# Tuning a nanobody against an archaeal AsnC/Lrp regulator

The starting design is a 119-residue nanobody (VHH) that lays its CDR3 loop along the edge of its target, an archaeal transcription regulator containing an AsnC/Lrp ligand binding domain.

Target sequence: MRRLELMELSGSVKAVLHLFVESGKLEDVCERLAKLPQTLDVYEVTGEYDIIAIIAVSSVEELRKFTSKVLPSVEGVKSSVTSVILHTHKRNGVETWE

Starting nanobody: QVQLVESGGGLVQAGGSLRLSCAASGSIYHVSDRGWYRQAPGKQRELVAAIDSDGETEYADSVKGRFTISRDNAKNTVYLQMNSLKPGDTAVYYCNLFQEYGNLWSMYWGQGTQVTVSS

Here is the predicted structure of the unmutated complex.
């Protein structure tokens, strides 16, 4: 809770979105996610998930709205797990202080 | 790790009523929201009704006054009472569940139940 409050003071809340999608819907879901203004990155992945996306919003309240209002509108998603990024140590090969 | 099973759909005459149920099983932690959505052929999936952990509800304008969402937390079940049904309510109805566990937020969908309203 306190770490999330500090992230809100900085003006950014970032999260990792892991998605499982319906058979045959992978490209459609990726394209839909890529067009969302909150999306920073969208990756098709191997392993236990089909898609990993990085999203950014301005606050915890906006993250809650994204997960409850925006994400359900993305057809083809079977389930998703959203993990809040508490601290970024390195980004695009460059160490950071977030 | 959460499975949702909808039931209660079927064929009903206009003006009739149906009650949908959606039971959740598996690893249930802190459920933040339960909802009902619907999708008619050729249309986008739309929110019908939602209920949050505080019991606050939200409804699509097209169903206000006719549909009621409710829940039984002991049974991990959410309901949709649908009254005064119209042919325009014909759709596949899906339930969903949002939950939180630490810094993890997860969402699950059911497989859907068909509701058909004949004129």
């Amino acid at each position: 809770m306190r770490r999330l409050e500090l992230m809100e003071l900085s003006g950014s809340v970032k999260a990792v979105l892991h998605l499982f999608v319906e058979s045959g819907k992978l490209e459609d879901v990726c394209e839909r996610l890529a067009k969302l203004p909150q999306t920073l990155d969208v990756y098709e992945v191997t392993g236990e998930y089909d898609i990993i996306a990085i999203i950014a919003v301005s606050s915890v309240e906006e993250l809650r709205k994204f997960t409850s209002k925006v994400l359900p509108s993305v057809e083809g998603v079977k389930s998703s797990v959203t993990s809040v990024i508490l601290h970024t140590h390195k980004r695009n090969g460059v160490e950071t202080w977030e | 790790q959460v499975q949702l099973v909808e039931s209660g759909g079927g064929l009903v005459q206009a003006g009739g009523s149906l009650r949908l149920s959606c039971a959740a099983s598996g690893s249930i932690y802190h459920v933040s929201d339960r909802g009902w959505y619907r999708q008619a052929p050729g249309k986008q999936r739309e929110l019908v009704a939602a209920i949050d952990s505080d019991g606050e509800t939200e409804y699509a304008d097209s169903v206000k006054g006719r549909f009621t969402i409710s829940r039984d937390n002991a049974k991990n079940t959410v309901y949709l009472q649908m009254n005064s049904l119209k042919p325009g309510d014909t759709a596949v109805y899906y339930c969903n569940l949002f939950q939180e566990y630490g810094n993890l937020w997860s969402m699950y969908w059911g497989q859907g139940t068909q509701v058909t309203v004949s004129s």

All structures here are computed, and the effect of each replacement is inferred from those predictions rather than measured. Residues are numbered sequentially along each chain, not by an antibody scheme.

The binder's Asn103, Trp105, Met107 and Trp109 make backbone hydrogen bonds with the target's Val84, Thr82, Ser80 and Lys78, respectively, much like paired β-strands. Between them, binder residues Leu104, Ser106 and Tyr108 rest on the same target strand.

The binder's Tyr37, Phe98, Trp105 and Met107 lie against a neighboring helical stretch of the target, from Val60 to Pro72. Salt bridges join the binder's Glu100 and Glu58 to the target's Arg64 and Lys69, and the binder's Gln39 hydrogen-bonds to the target's Glu75.

Each round modifies the baseline, meaning the best design so far.

## Round 1: W105F

Per the model, W105F probably enhances recognition of the target. The binder's tryptophan packs against the target's Val60, Leu63 and Arg64. Phenylalanine keeps Leu63 and Arg64, trades Val60 for Thr67, and preserves the backbone bond to the target's Thr82. Nearby, the binder's Asn103 gains packing against the target's Val84.

The smaller, wholly nonpolar ring may fit more comfortably between helix and strand. W105F joins the baseline.

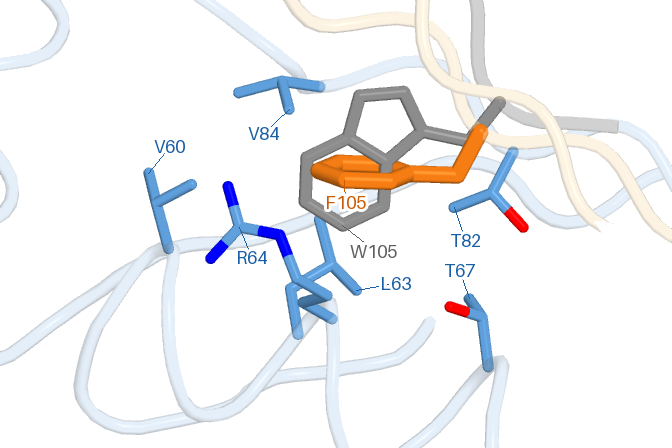
W105F, with the old side chain in gray, the new one in orange, and target residues including Val60, Leu63, Arg64 and Thr67 in blue. Throughout, dashed lines are the polar contacts of just the one model drawn; the text counts only contacts that most of the models share.

## Round 2: F105K

With F105K, the binder is predicted to hold the target far less firmly. Phe105 covers the target's Leu63, Arg64 and Thr67, whereas the lysine variant cannot be placed reliably enough to read its contacts.

Burying a charge is costly, and this one would also sit near the positive Arg64, which may account for the size of the loss. Phe105 stays.

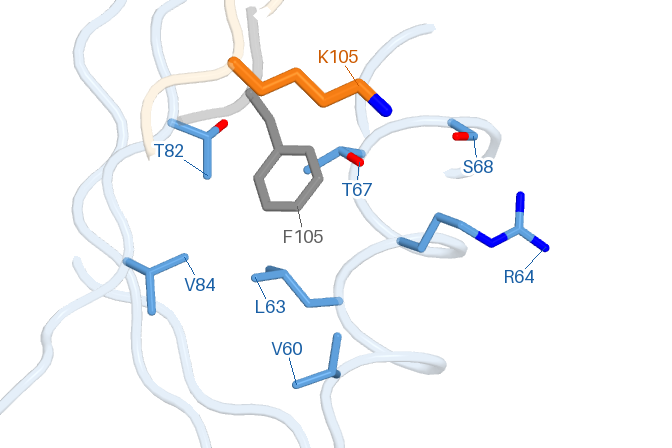
F105K beside the target's Leu63, Arg64, Thr67 and Thr82.

## Round 3: F98H

F98H probably leaves the modeled affinity about where it is. The binder's Phe98 packs on the target's Thr67, Ser68 and Pro72. Histidine keeps the Ser68 packing and hydrogen-bonds to the backbone of Thr67, while the binder's Phe105 loses its own contact with that threonine.

A polar interaction seems to offset the lost packing, suggesting that position 98 need not be hydrophobic. With no clear gain, the baseline is unchanged.

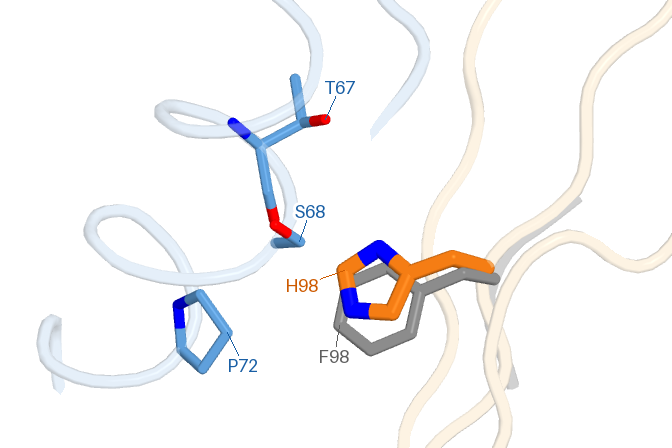
F98H with the target's Thr67, Ser68 and Pro72.

## Round 4: Y108R

When Y108R is modeled, the complex is destabilized. The binder's tyrosine rests on the target's Ser79, while arginine only grazes Ser79 and Lys78.

A flat ring probably covers this strand surface better than a flexible chain, and the target's lysine is an unwelcoming neighbor for another positive charge. Tyr108 is retained.

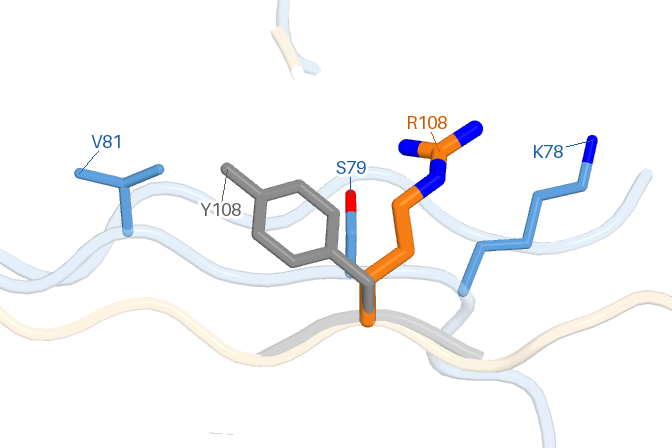
Y108R next to the target's Lys78, Ser79 and Val81.

## Round 5: M107S

Given M107S, the variant is expected to fall short of the baseline in binding. Serine preserves the backbone bond to the target's Ser80 but lacks methionine's packing on Leu71. The binder's Phe98 and Phe105 also lose contact with the target's Pro72 and Thr67, respectively.

A new salt bridge from the binder's Asp33 to the target's Arg64 does not make up the difference. Methionine's nonpolar reach appears to matter, and it stays.

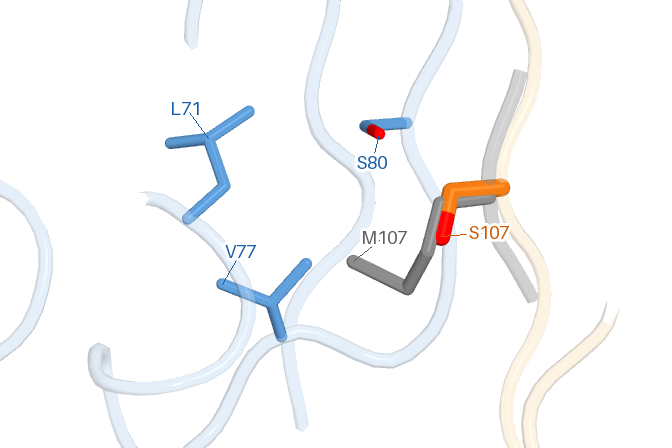
M107S with the target's Leu71, Val77 and Ser80.

## Round 6: F105H

The model suggests that F105H impairs recognition of the target. Histidine maintains the backbone bond to the target's Thr82, but phenylalanine's packing on Leu63, Arg64 and Thr67 disappears. The binder's Phe98 loses Thr67 too.

A ring alone is evidently insufficient: histidine is probably too small and polar for this patch. The replacement is dropped.

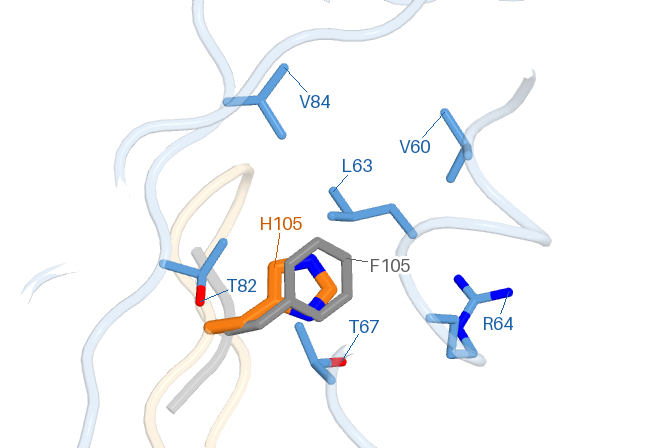
F105H among the target's Leu63, Arg64, Thr67 and Thr82.

## Round 7: F105N

With F105N, the binder holds the target less firmly in the prediction. Asparagine likewise keeps the backbone bond to the target's Thr82 and gives up the helix packing. The salt bridge between the binder's Glu100 and the target's Arg64 is lost, as is the packing of the binder's Asn103 on the target's Val84.

The phenyl ring may therefore help to position its neighbors in the loop. Phe105 remains.

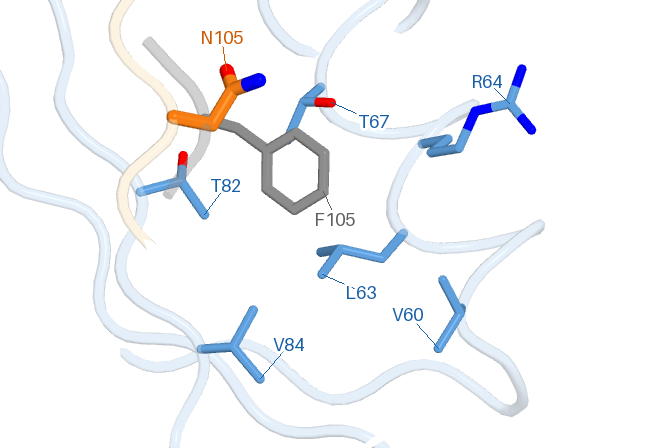
F105N with the target's Leu63, Arg64, Thr82 and Val84.

## Round 8: N103A + M107H + Y108W

Per the model, N103A + M107H + Y108W probably lowers affinity. The binder's Ala103 touches the target's Leu4 and Val84, as asparagine does, and Trp108 takes over tyrosine's contact with the target's Ser79. The binder's His107 keeps its backbone bond but packs on the target's Pro72 instead of Leu71.

Elsewhere, the binder's Phe98 shifts from the target's Pro72 to Arg64, the binder's Asp33 forms a salt bridge with that arginine, and its Trp109 loses packing on the target's Lys78. Losing Leu71 echoes round 5, but no single replacement can be blamed. None is kept.

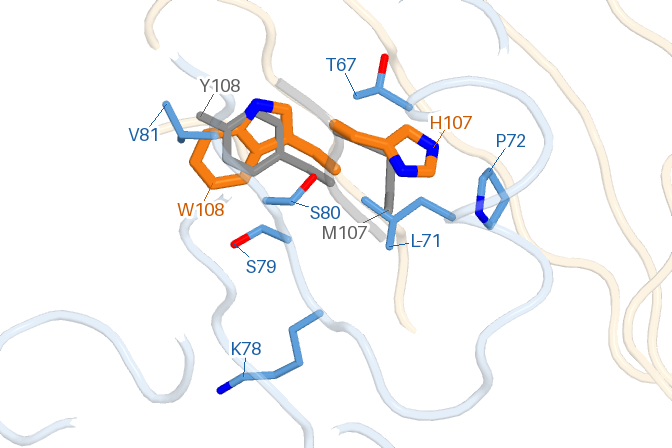
M107H + Y108W with the target's Leu71, Pro72, Lys78 and Ser79.

## Round 9: N103L

Modeling N103L gives a more stable complex. Leucine retains asparagine's contacts with the target's Leu4 and Val84 and also reaches Val60.

These target side chains are all aliphatic, so a branched hydrocarbon plausibly suits them better than an amide, which must shed water to pack there. N103L is carried forward alongside W105F.

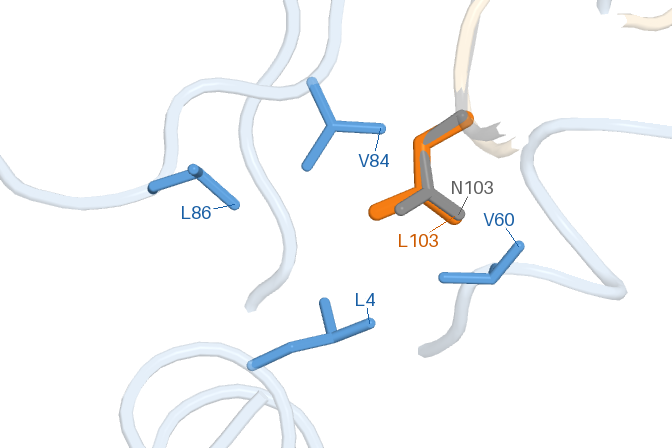
N103L among the target's Leu4, Val60, Val84 and Leu86.

## Round 10: N96G + F98Y + F105N

Given N96G + F98Y + F105N, binding is expected to fall far below the baseline's. Beforehand, the binder's Asn96 brushes the target's Pro72, Phe98 packs on Ser68 and Pro72, and Phe105 covers Leu63, Arg64 and Thr67. Afterward, no dependable arrangement emerges.

F105N is unfavorable alone and likely contributes, and glycine may loosen the base of the loop, but their shares cannot be separated from that of F98Y. The set is discarded.

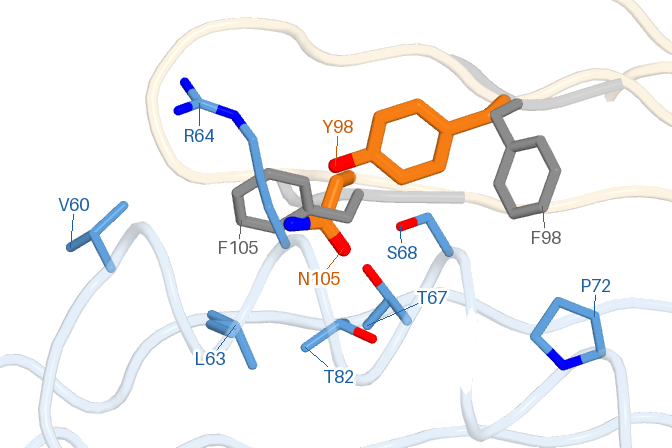
F98Y + F105N with the target's Leu63, Arg64, Thr67, Ser68 and Pro72.

## Round 11: M107Q

According to the model, M107Q probably weakens recognition of the target. Glutamine keeps the backbone bond to the target's Ser80 and adds a hydrogen bond to the backbone of Thr67, but loses methionine's packing on Leu71. The binder's Phe105 gains contact with the target's Thr82, while its Phe98 leaves the target's Pro72.

Glutamine is about as long as methionine, so together with round 5 this points to a need for nonpolar character as well as reach. Met107 stays.

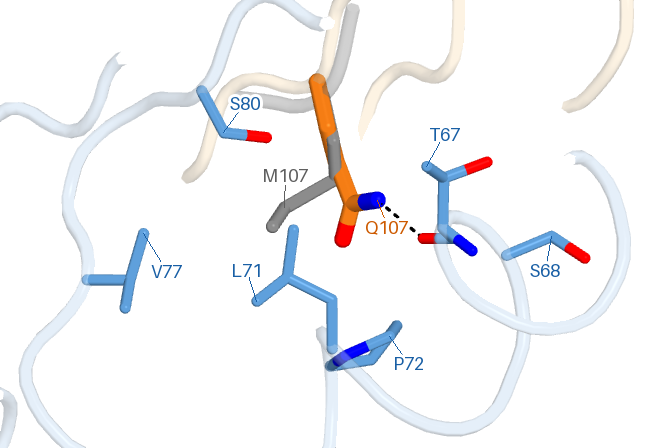
M107Q with the target's Thr67, Leu71, Pro72 and Ser80.

## Round 12: Y29D + F98Q + L104I

With Y29D + F98Q + L104I, the binder is predicted to hold the target more firmly. Binder position 29, in CDR1, has no persistent target contact before or after. Gln98 keeps phenylalanine's contact with the target's Ser68 but not Pro72. Leu104 packs on the target's Val81 and Ser83, whereas Ile104 only skims these and Thr82.

Elsewhere, the binder's Leu103 gains a backbone bond to the target's Val84 and its Trp109 reaches the target's Val77, although its Ser106 loses the target's Val81.

The replaced side chains' contacts do not explain the gain. Isoleucine favors extended backbones and might improve the strand pairing, but its effect is not isolated. All three enter the baseline.

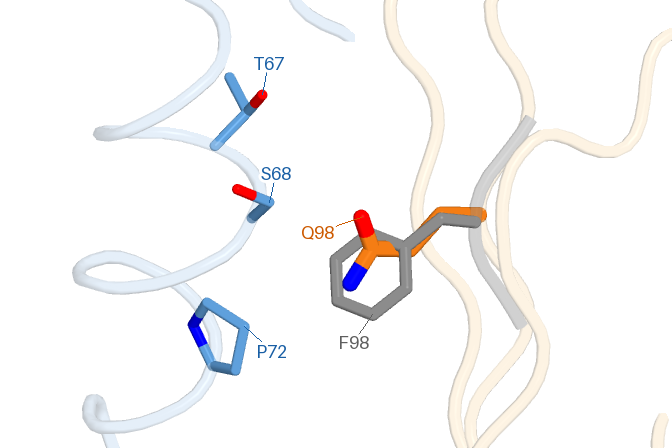
F98Q beside the target's Thr67, Ser68 and Pro72.

## Round 13: I104Y + F105M + M107K

I104Y + F105M + M107K probably lowers affinity sharply, per the model. Tyr104 packs on the target's Val81, which isoleucine only skims. Met105 keeps the target's Leu63 and adds packing on Thr82 but loses Arg64 and Thr67. Lys107 trades the target's Leu71 and Pro72 for Thr67. The binder's Gln98 and Glu100 also lose packing on the target's Ser68 and Arg64.

The backbone bonds at binder positions 105 and 107 survive, so the loss plausibly reflects poorer coverage of the helices, though the replacements cannot be judged separately. The baseline stands.

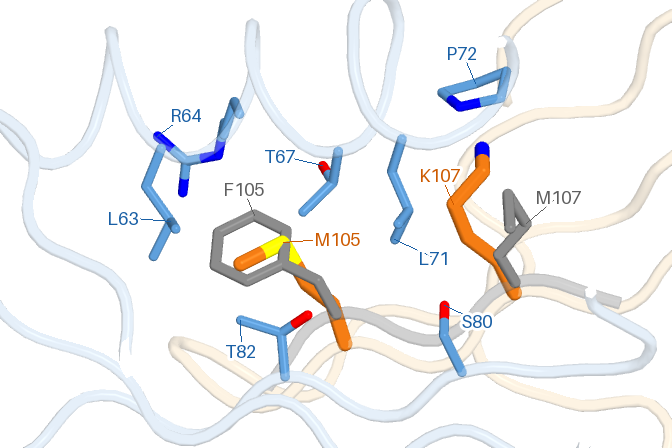
F105M + M107K with the target's Leu63, Arg64, Thr67, Leu71 and Pro72.

## Round 14: Q98L + I104R + F105V

When Q98L + I104R + F105V is modeled, the complex loses stability. Leu98 only brushes the target's Thr67 and Ser68, where glutamine packs on Ser68. Arg104 makes fuller contact with the target's Val81 than isoleucine does. Val105 keeps the backbone bond to the target's Thr82 but none of phenylalanine's helix packing.

The binder's Gln39 gains packing on the target's Glu75, while its Leu103 loses the backbone bond to the target's Val84. Valine may be too short despite being nonpolar, although it is not tested alone. The set is not adopted.

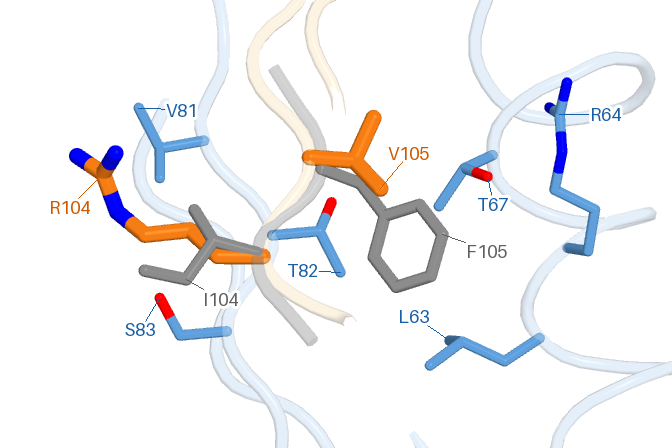
I104R + F105V with the target's Leu63, Arg64, Thr67, Val81 and Ser83.

## Round 15: Q98L + E100Q + M107Q

Given Q98L + E100Q + M107Q, the variant is expected to trail the baseline in binding. Leu98 preserves the packing on the target's Ser68. Gln100 makes a hydrogen bond to the target's Arg64 in place of glutamate's salt bridge and packing. Gln107 adds a hydrogen bond to the target's Ser80 but gives up Leu71 and Pro72.

M107Q is already unfavorable alone in round 11, so the cost of neutralizing Glu100 remains uncertain. None of the replacements is retained.

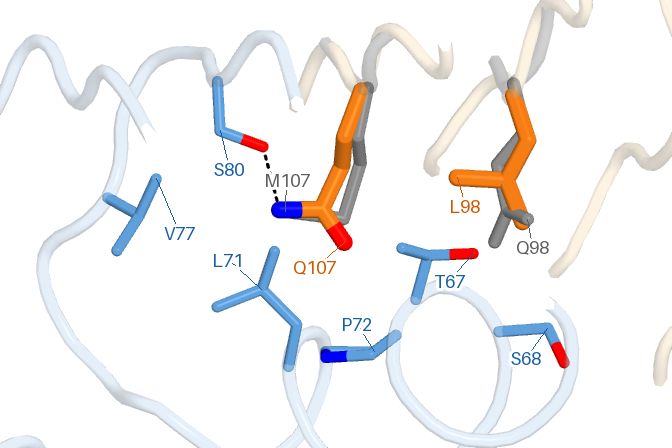
Q98L + M107Q with the target's Ser68, Leu71, Pro72 and Ser80.

## Round 16: E56S

Per the model, E56S probably leaves recognition of the target intact. Neither glutamate nor serine makes a lasting target contact from this CDR2 position, which fits the lack of a clear effect. The baseline keeps Glu56.

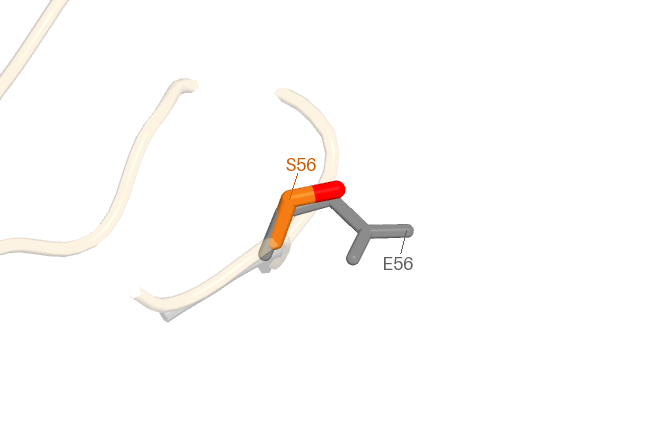
E56S, with no target residue near enough to be drawn.

## The resulting design

The best design is the one from round 12, carrying Y29D + F98Q + N103L + L104I + W105F. It is predicted to bind far better than the starting nanobody, with a confidently modeled interface.

Final nanobody: QVQLVESGGGLVQAGGSLRLSCAASGSIDHVSDRGWYRQAPGKQRELVAAIDSDGETEYADSVKGRFTISRDNAKNTVYLQMNSLKPGDTAVYYCNLQQEYGLIFSMYWGQGTQVTVSS

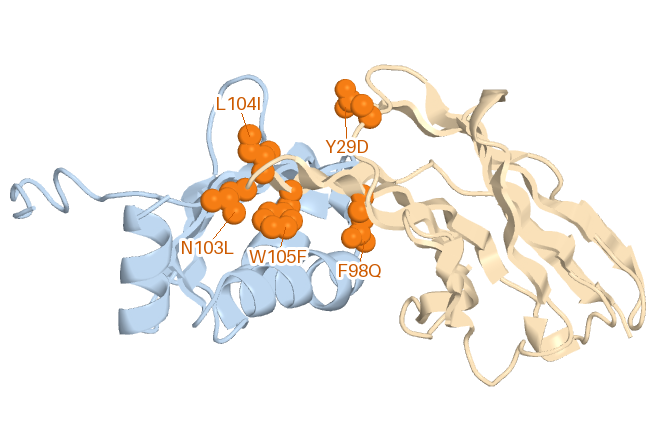
The whole final complex, with the target in pale blue, the binder in pale orange, and side chains that differ from the start as orange spheres.

## What this target wants from a binder

The predictions favor a CDR3 whose backbone pairs with the target's Lys78, Ser80, Thr82 and Val84, and whose nonpolar side chains cover the adjacent surface. Binder position 105 does best with phenylalanine against the target's Leu63, Arg64 and Thr67. Position 107 favors methionine against the target's Leu71 and Pro72. Position 103 favors leucine, which in the final model meets the target's Met1, Leu4 and Val84.

Around this core, tyrosine is preferred to arginine at binder position 108, while position 98 tolerates polar side chains. The best model also retains the binder's Tyr37 and Trp109 against the target's Pro72, and salt bridges from the binder's Glu58 and Glu100 to the target's Lys69 and Arg64, though none of these is tested alone.

The predictions argue against polar or charged side chains at binder positions 105 and 107, above all lysine at 105. At 107, even a new hydrogen bond does not appear to repay lost hydrophobic packing.